Residue replacements in a minibinder against Treponema bis(5'-nucleosyl)-tetraphosphatase

The target is the symmetrical bis(5'-nucleosyl)-tetraphosphatase from Treponema.

Target sequence: MEENKYTELVENIRSYTKKSVKQKRFEHSVRVAVLAREMCGMYGVSPEKGYIAGLAHDMCKDMDDSSLMALASKDGQPVSDVEKEKPSLLHGRAASVMLSEDFGISDKDIIQAVARHTLGGSSLCPLAKIIYSADKIEPGRPQSTDEYRSALLEKSLNALTLSVLEENIRYLEENNKTVAPVSLRFRESLKRDMAREAQIALNMDGGN

Starting binder sequence: MSENLKIISYDNYLDKDKPVIKLIVENSSGEILTVEIRKNDSGKYTLEIQPEGKPGEVYETNAENLLKALEELIQ

A model of the two together, with the target as the first chain:
Amino acid sequence: MEENKYTELVENIRSYTKKSVKQKRFEHSVRVAVLAREMCGMYGVSPEKGYIAGLAHDMCKDMDDSSLMALASKDGQPVSDVEKEKPSLLHGRAASVMLSEDFGISDKDIIQAVARHTLGGSSLCPLAKIIYSADKIEPGRPQSTDEYRSALLEKSLNALTLSVLEENIRYLEENNKTVAPVSLRFRESLKRDMAREAQIALNMDGGN
Amino acid sequence: MSENLKIISYDNYLDKDKPVIKLIVENSSGEILTVEIRKNDSGKYTLEIQPEGKPGEVYETNAENLLKALEELIQ
């Protein structure tokens, strides 16, 4: 992405997010963008894409239910039963449509990262795993001390993402809330990815 | 003239037993900057300032000049 085009895109997304959500939500989005940019550098993913996706991920968070339904449905995916019950879960999908249609972003990794950041998914690219995690561990979160983040960031991306997801599942279960089926599939997908990484490491050490 | 900087995030931690201060700020024009201050092995400080769309710029300074620069920025 050309530097001038990237800078203009960032300015447009920042301005839209700032005017479209409450100040506290905007500041959260900035903290996610900065953390995601850092995590991308650590995990070999484009830092610029991490910043864009982080900045944009909640841009539709304060939309009303009918606007979320109308916008998100343009992505060609059915609205799930859990999303019909709680349309606010569509804010990531709505934001991904807006990025494509209003901001001209065709990058599949950015689109997936924004669309799937709330519930995850079974085939997430590395950027999507980074945004999912950064959204839940950014330094404004109550549990997110420097020590907490440092320990997580020593892990592989899959191990980090699984740790964050399992904390979220535990939270939902302890509060008698439903865990979406897609989030359970996300957990199994991450476990499979980690098993594959471990087998690859053993093959290299074992001298196959 | 005074400028209003909004601190969005403040982190203070140790990296290899050296203090690091990391800030995310919004300036008066609405731009987001990250500022990272590190003490190096020579007792001087490095100041990295990164605007949103650009690579960071790194400066080396001493404690006195760093405080002067921060005081002028806050004014």
């Amino acid at each position: 992405m050309e530097e001038n085009k990237y800078t203009e895109l960032v300015e447009n997304i920042r301005s839209y997010t700032k005017k479209s959500v409450k100040q506290k939500r905007f500041e959260h989005s900035v903290r996610v963008a900065v953390l995601a940019r850092e995590m991308c550098g650590m995990y070999g993913v484009s830092p610029e894409k991490g910043y864009i996706a982080g900045l944009a991920h909640d841009m539709c968070k304060d939309m009303d239910d009918s606007s979320l339904m109308a916008l998100a449905s343009k992505d060609g995916q059915p609205v799930s039963d859990v999303e019909k019950e709680k349309p606010s879960l569509l804010h990531g999908r709505a934001a991904s449509v807006m990025l494509s249609e209003d901001f001209g972003i065709s990058d599949k990794d950015i689109i997936q990262a924004v669309a799937r950041h709330t519930l995850g998914g079974s085939s997430l690219c590395p950027l999507a795993k980074i945004i999912y995690s950064a959204d839940k561990i950014e330094p404004g979160r109550p549990q997110s001390t420097d020590e907490y983040r440092s320990a997580l960031l020593e892990k592989s991306l899959n191990a980090l993402t699984l740790s964050v997801l399992e904390e979220n599942i535990r939270y939902l279960e302890e509060n008698n809330k439903t865990v979406a089926p897609v989030s359970l599939r996300f957990r199994e997908s991450l476990k499979r990815d980690m098993a594959r990484e471990a087998q690859i490491a053993l093959n290299m050490d074992g001298g196959n | 003239m005074s400028e209003n900087l909004k601190i969005i995030s403040y982190d203070n931690y140790l990296d290899k037993d050296k203090p690091v201060i990391k800030l995310i700020v919004e300036n008066s024009s609405g731009e987001i900057l990250t500022v990272e201050i590190r003490k190096n092995d020579s007792g001087k400080y490095t100041l990295e300032i990164q605007p949103e769309g650009k690579p960071g710029e790194v400066y080396e300074t001493n404690a006195e000049n760093l405080l002067k620069a921060l005081e002028e920025l806050i004014q």

All structures and binding effects described here are computed predictions, not measurements.

The first variant applies Lys6Leu/Tyr13His/Glu52Met to the starting binder, the initial baseline. Lys6 grazes target Gln23 and Glu27, and Tyr13 rests on target Asp146. Glu52, in a loop, lies against target Val10, forms a salt bridge with Arg14 and hydrogen-bonds to Tyr51. The variant's affinity is estimated to be lower than the baseline's. Leu6 and His13 keep similar contacts, but Met52 only brushes the target, and binder Ile32 leaves target Arg14. Losing the carboxylate's polar bonds is the likeliest cause.

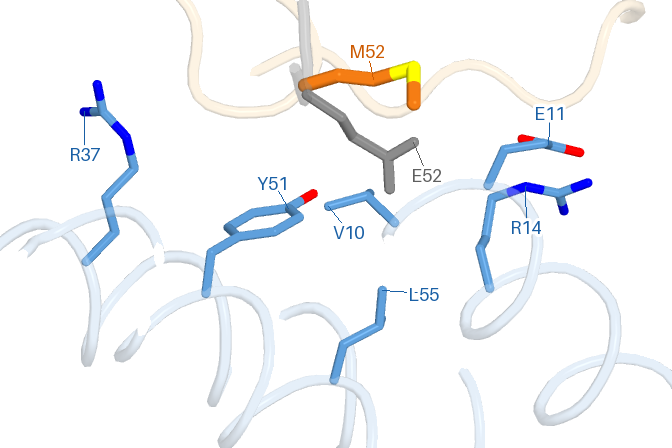
Glu52Met, with the old side chain gray, the new one orange, and target residues including Val10, Arg14 and Tyr51 blue. In every panel, a dashed line is a polar contact in that particular model; only those that persist from model to model count as bonds in the text.

Ile8Arg/Ile24Tyr/Gln50Trp alters three strands. Ile8 lies against target Glu27 and Val30, Ile24 against target Arg31 and Val34, and Gln50 against target Arg37. Under these replacements, predicted binding is far worse. No reliable bound structure emerges, but charged or bulky side chains may fit poorly where the isoleucines meet the target's valines.

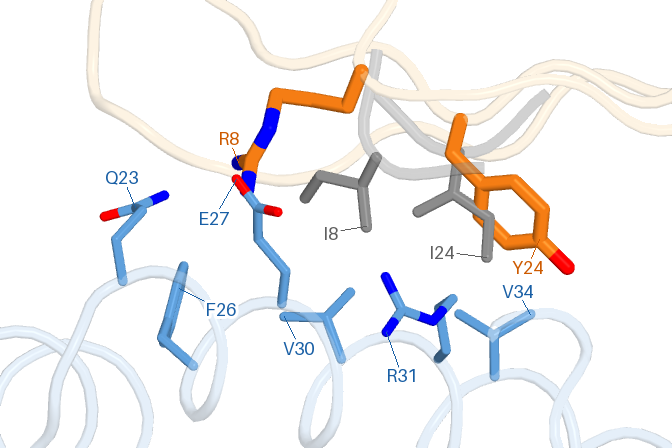
Ile24Tyr and Ile8Arg, overlaid on the baseline pose near target Glu27, Val30, Arg31 and Val34.

In Lys6Glu/Gln50Lys/Ile74Ser, the original Lys6 sits near target Glu27, Gln50 meets target Arg37, and Ile74 has no stable contact. Swapped into the baseline, the change is predicted to impair binding severely. The binder's placement becomes uncertain, possibly because Glu6 and Lys50 would each face a like charge.

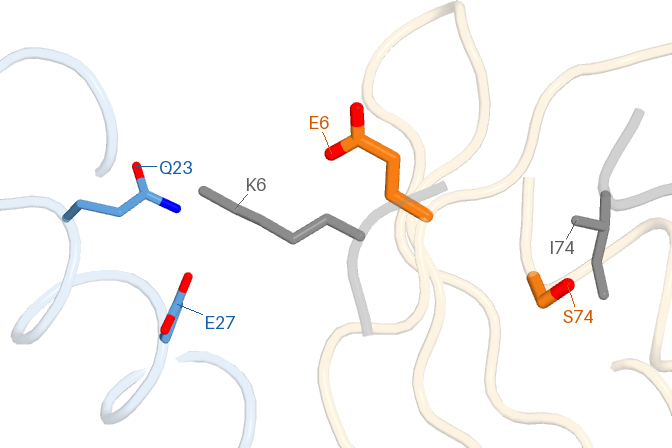
Lys6Glu and Ile74Ser, overlaid on the baseline pose with target Gln23 and Glu27.

Lys6Met/Ile8Arg/Glu52Ala replaces two side chains beside target Glu27 and the glutamate bonded to target Arg14 and Tyr51. With these replacements, computed affinity moves sharply downward. The complex cannot be modeled with confidence. Alanine cannot make the glutamate's bonds, and Arg8 would sit near target Arg31, so either may contribute.

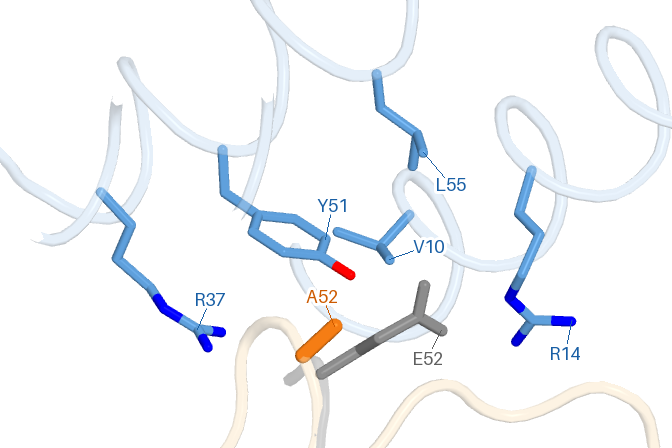
Glu52Ala, overlaid on the baseline pose near target Val10, Arg14 and Tyr51.

Ser9Leu/Asp11Asn/Thr34Glu changes Ser9, which touches target Arg31, Thr34, which touches target Val34, and Asp11, which pairs with target Arg149 but lies near the like-charged Asp146. Predicted binding by this variant trails that of the baseline. Leu9 additionally reaches target Pro139, Asn11 hydrogen-bonds to target Asp146, and Glu34 pairs with target Arg37. These gains may not repay the loss of the Arg149 salt bridge and of binder Ile24's packing against target Arg31.

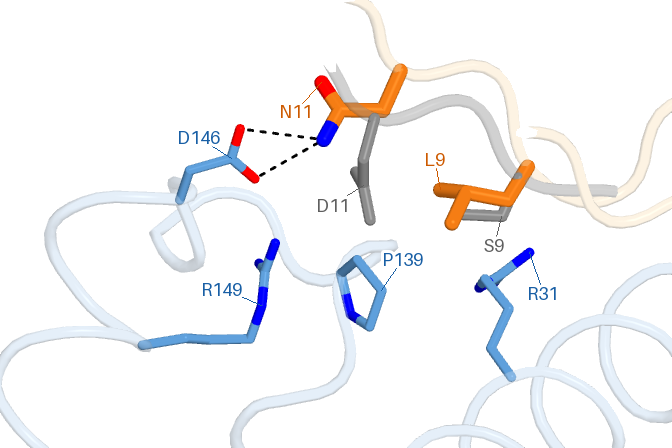
Ser9Leu and Asp11Asn with target Arg31, Pro139, Asp146 and Arg149.

Asn12Arg/Glu52Trp replaces Asn12, which has no lasting contact, and Glu52, the partner of target Arg14 and Tyr51. The variant's affinity is estimated to be far below the baseline's. No dependable pose results. Tryptophan lacks the negative charge and may be too large for the site beside target Val10.

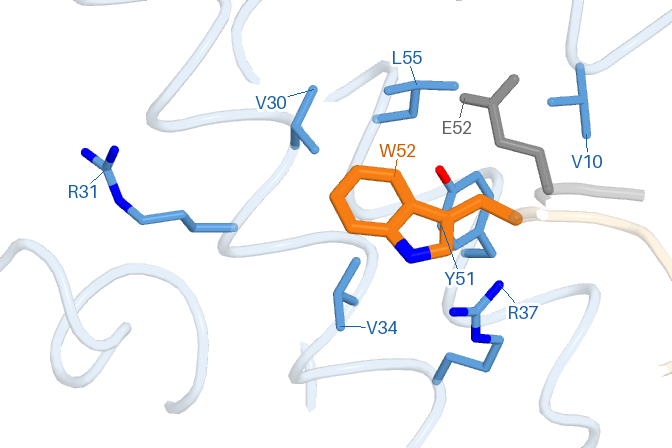
Glu52Trp, overlaid on the baseline pose near target Val10, Arg37, Tyr51 and Leu55.

In Asp11Ser/Leu14Lys/Glu48Gln, only Asp11 starts at the interface, near target Asp146 and Arg149. Under these replacements, predicted binding is better, and the variant becomes the baseline. Ser11 gives up the salt bridge and hydrogen-bonds to Asp146, while binder Lys14 and Gln48 make no steady contact. Relief of repulsion between the aspartates is a plausible reason, although the binder's less negative overall charge may also matter.

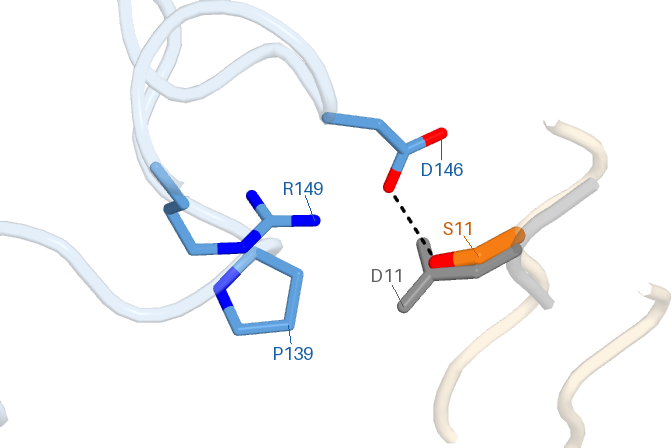
Asp11Ser with target Pro139, Asp146 and Arg149.

Thr34Ile/Pro55His changes a threonine that now only skims target Val34 and Arg37, and a loop proline without a stable contact. Introduced into the baseline, the pair is predicted to impair binding. Ile34 settles against target Val34, His55 grazes target Glu3, and hydrogen bonds appear elsewhere. These contacts do not explain the decline.

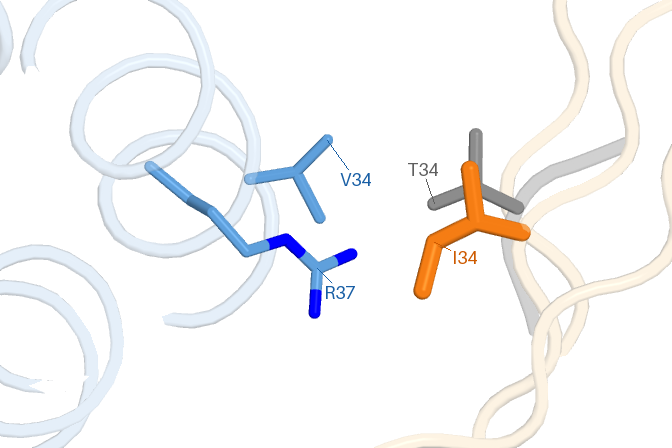
Thr34Ile with target Val34 and Arg37.

Ile24Met/Glu52Lys replaces the isoleucine on target Arg31 and Val34 and the glutamate paired with target Arg14. With this pair, modeled affinity falls steeply. The binder has no reliable placement, and repulsion between its Lys52 and target Arg14 is a likely contributor.

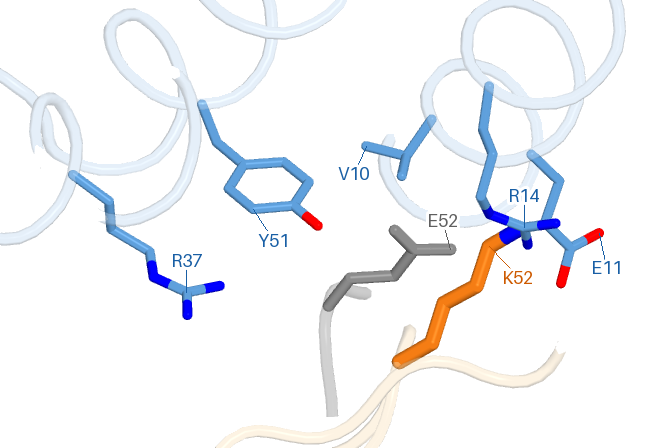
Glu52Lys, overlaid on the baseline pose near target Val10, Arg14 and Tyr51.

Lys6Asp/Ile8Val/Gly53Ser affects Lys6, near target Gln23 and Glu27, Ile8, now against target Glu27, Val30 and Arg31, and Gly53, whose backbone hydrogen-bonds to target Thr7. The variant's computed binding falls short of the baseline's. Asp6 makes no steady contact, Val8 loses target Arg31, and Ser53 touches target Tyr6 and Thr7 without the hydrogen bond. Binder Ser11 and Ile24 also lose interactions, suggesting a generally looser fit.

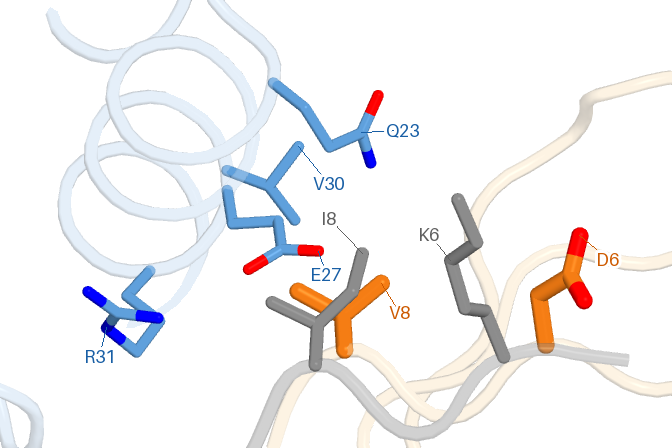
Ile8Val and Lys6Asp with target Gln23, Glu27, Val30 and Arg31.

Glu31Lys/Glu52Gln removes two acids near target Arg14, which Glu31 grazes and Glu52 holds in a salt bridge. The variant's affinity is estimated to be lower than the baseline's. Lys31 touches target Glu11, Gln52 hydrogen-bonds to target Glu11 and Arg14, and binder Ile32 slips off Arg14. Glutamine is close to glutamate in shape, so the charge probably matters, though Lys31 may share responsibility.

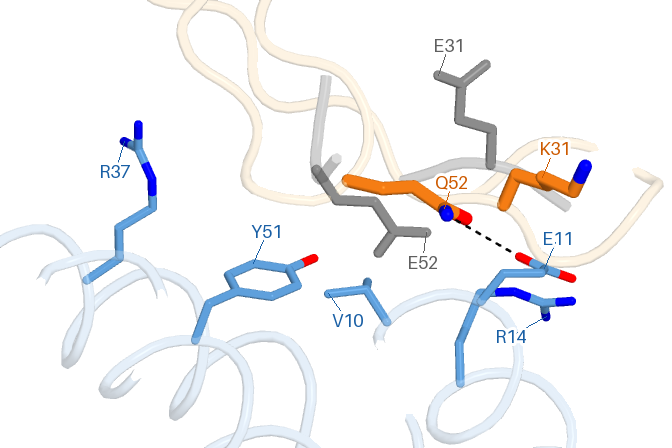
Glu52Gln and Glu31Lys with target Glu11, Arg14 and Tyr51.

Ile7Leu/Asn12Lys/Tyr13Lys lies in the first strand, where Ile7 has no stable contact, Asn12 brushes target Asp146 and Tyr13 rests on it. Under these replacements, predicted binding is better, and all three are carried forward. Lys12 lies against Asp146 with a backbone hydrogen bond, and Lys13 forms a salt bridge with target Glu38. Binder Ser11 shifts from target Asp146 to Pro139, and binder Ile8 loses its packing against target Arg31. The lysines probably suit this acidic part of the target.

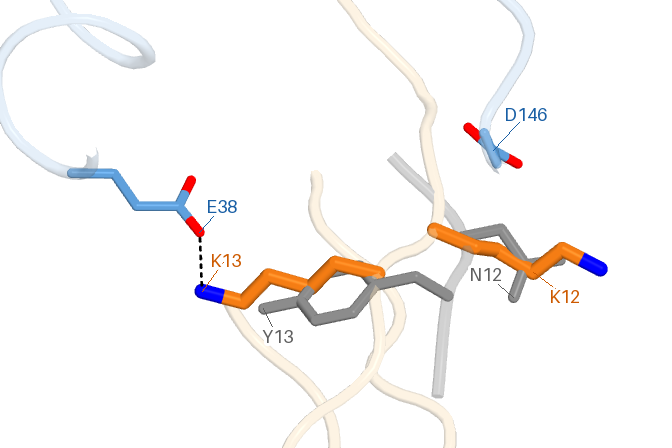
Asn12Lys and Tyr13Lys with target Glu38 and Asp146, the previous binder overlaid on the new pose.

Ile32Glu/Thr34Phe changes the third strand, where Ile32 contacts target Arg14 and Val30 and Thr34 now hydrogen-bonds to target Arg37. Placed in the baseline, the pair is expected to weaken binding greatly. No trustworthy complex is obtained. A carboxylate against nonpolar Val30 may be costly, and phenylalanine cannot keep threonine's hydrogen bond.

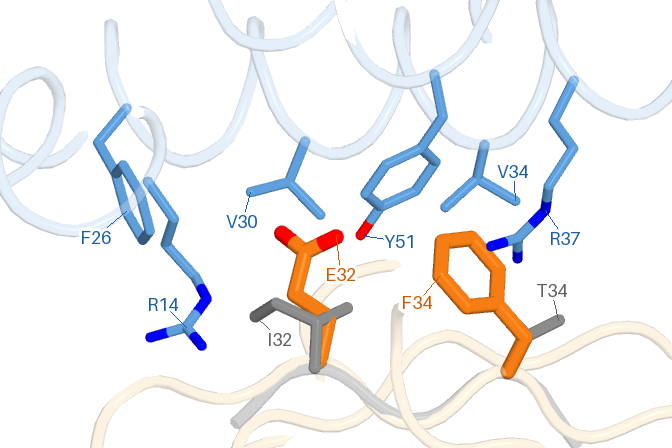
Ile32Glu and Thr34Phe, overlaid on the baseline pose near target Arg14, Val30, Val34 and Arg37.

Ser11Leu/Lys22Asn/Glu26Gln replaces the serine on target Pro139, the lysine paired with target Glu38 and the glutamate paired with target Lys18. With these replacements, predicted affinity drops sharply. The bound arrangement is uncertain, but removing both salt bridges from the second strand could account for the loss.

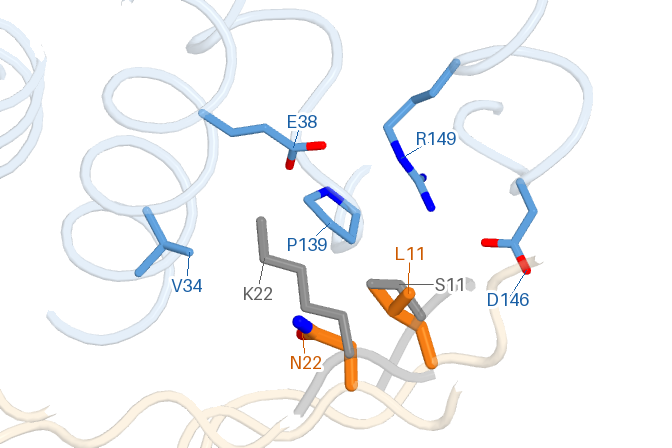
Ser11Leu and Lys22Asn with target Glu38, Pro139 and Arg149.

Ser11Tyr/Lys22Asn/Pro55Arg again changes the partners of target Pro139 and Glu38, along with Pro55, now lightly touching target Glu3. Predicted binding resembles that of the baseline, which is retained. Tyr11 lies against target Pro139 and Arg149, Tyr11 and Asn22 both hydrogen-bond to target Glu38, and Arg55 still only grazes Glu3. The Lys22 salt bridge thus appears replaceable, at least when hydrogen bonds compensate.

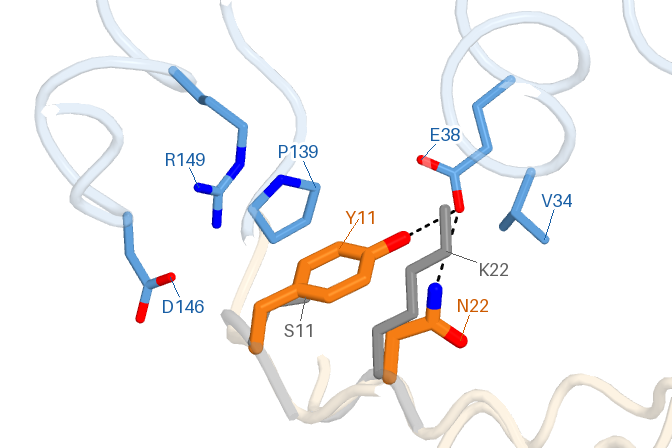
Ser11Tyr and Lys22Asn with target Glu38, Pro139 and Arg149.

Gly56Pro/Glu57Lys sits where a loop enters the fifth strand, and neither original residue steadily contacts the target. The variant's affinity is estimated to be higher, and it becomes the baseline. The new residues also stay off the target, while binder Gln50 regains its packing against target Arg37. Direct contacts do not explain the gain, though proline may stiffen the loop carrying Glu52 and Gly53.

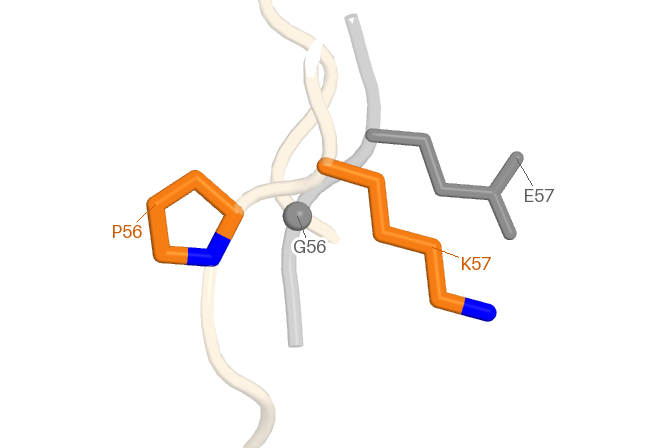
Gly56Pro and Glu57Lys, with no target residue near enough to be drawn.

Gly30Tyr/Thr34Phe/Gly53Leu replaces the glycines whose backbones hydrogen-bond to target Arg14 and Thr7, and the threonine bonded to target Arg37. Under these replacements, modeled binding is worse. Tyr30 leans on target Lys18, Phe34 on target Val34, Arg37 and Tyr51, and Leu53 on target Thr7, Val10 and Glu11. The original hydrogen bonds disappear, as does a salt bridge from binder Lys6 to target Glu27, suggesting that added bulk displaces a close polar fit.

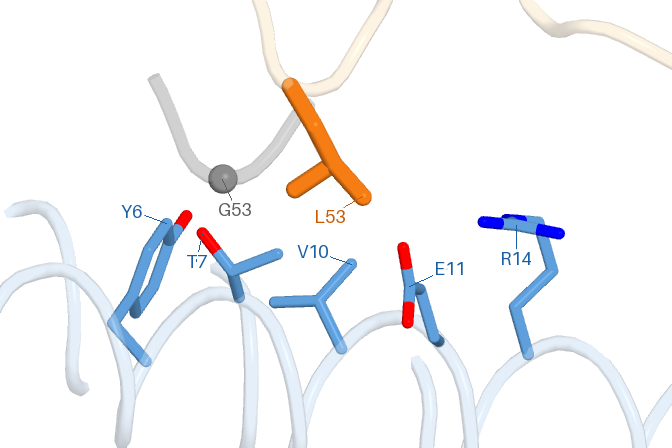
Gly53Leu with target Thr7, Val10 and Glu11.

In Ser11Asp/Lys12Glu/Asn40Asp, the original Ser11 touches target Pro139, Lys12 has a backbone hydrogen bond to target Asp146, and Asn40 has no stable contact. Swapped into the baseline, the change is predicted to impair binding. Asp11 recovers the salt bridge with target Arg149, but Glu12 only brushes Asp146. Binder Lys13 shifts its packing from target Glu38 to Asp146, and binder Gly53 loses its bond to target Thr7. Added negative charge near Asp146 probably outweighs the restored bridge.

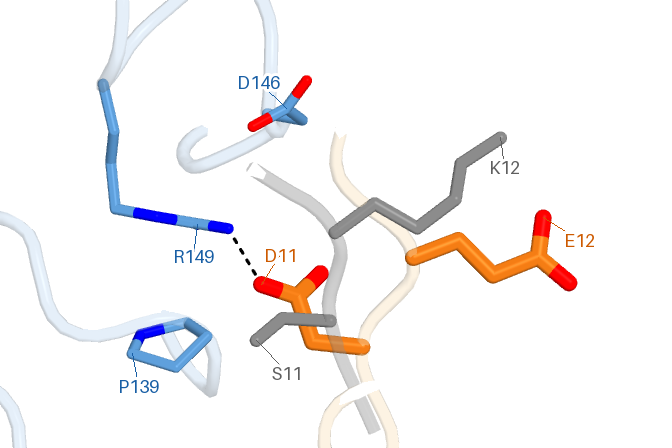
Ser11Asp and Lys12Glu with target Pro139, Asp146 and Arg149.

The best design combines Asp11Ser/Leu14Lys/Glu48Gln, Ile7Leu/Asn12Lys/Tyr13Lys and Gly56Pro/Glu57Lys. It is predicted to bind far better than the starting binder, and its interface is modeled with confidence.

Final binder sequence: MSENLKLISYSKKKDKDKPVIKLIVENSSGEILTVEIRKNDSGKYTLQIQPEGKPPKVYETNAENLLKALEELIQ

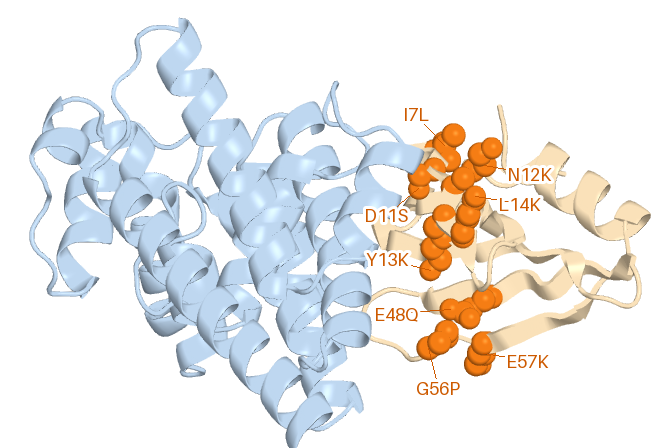
The final complex, with the target pale blue, the binder pale orange and side chains that differ from the start as orange spheres.

Because replacements come in groups, preferences at single positions are inferences. The predictions favor a binder sheet that lays medium-sized aliphatic side chains, Ile8, Ile24 and Ile32, over the target helix bearing Val30 and Val34. Around this patch they favor complementary charges. The best supported is binder Glu52 against target Arg14 and Tyr51, since every variant replacing it fares worse. Binder Glu26 pairs with target Lys18, binder Lys6 with target Glu27, and binder Lys13 and Lys22 with target Glu38.

The predictions also favor a neutral, hydroxyl-bearing residue at binder position 11 and lysine at 12, near target Pro139 and Asp146. Glycines at 30 and 53 and threonine at 34 preserve hydrogen bonds, Gln50 rests on target Arg37, and Pro56 with Lys57 appears to help indirectly. They disfavor acids facing target Glu27 or Asp146, charge or aromatic bulk in place of the central isoleucines, and larger side chains that gain packing at the expense of existing polar bonds.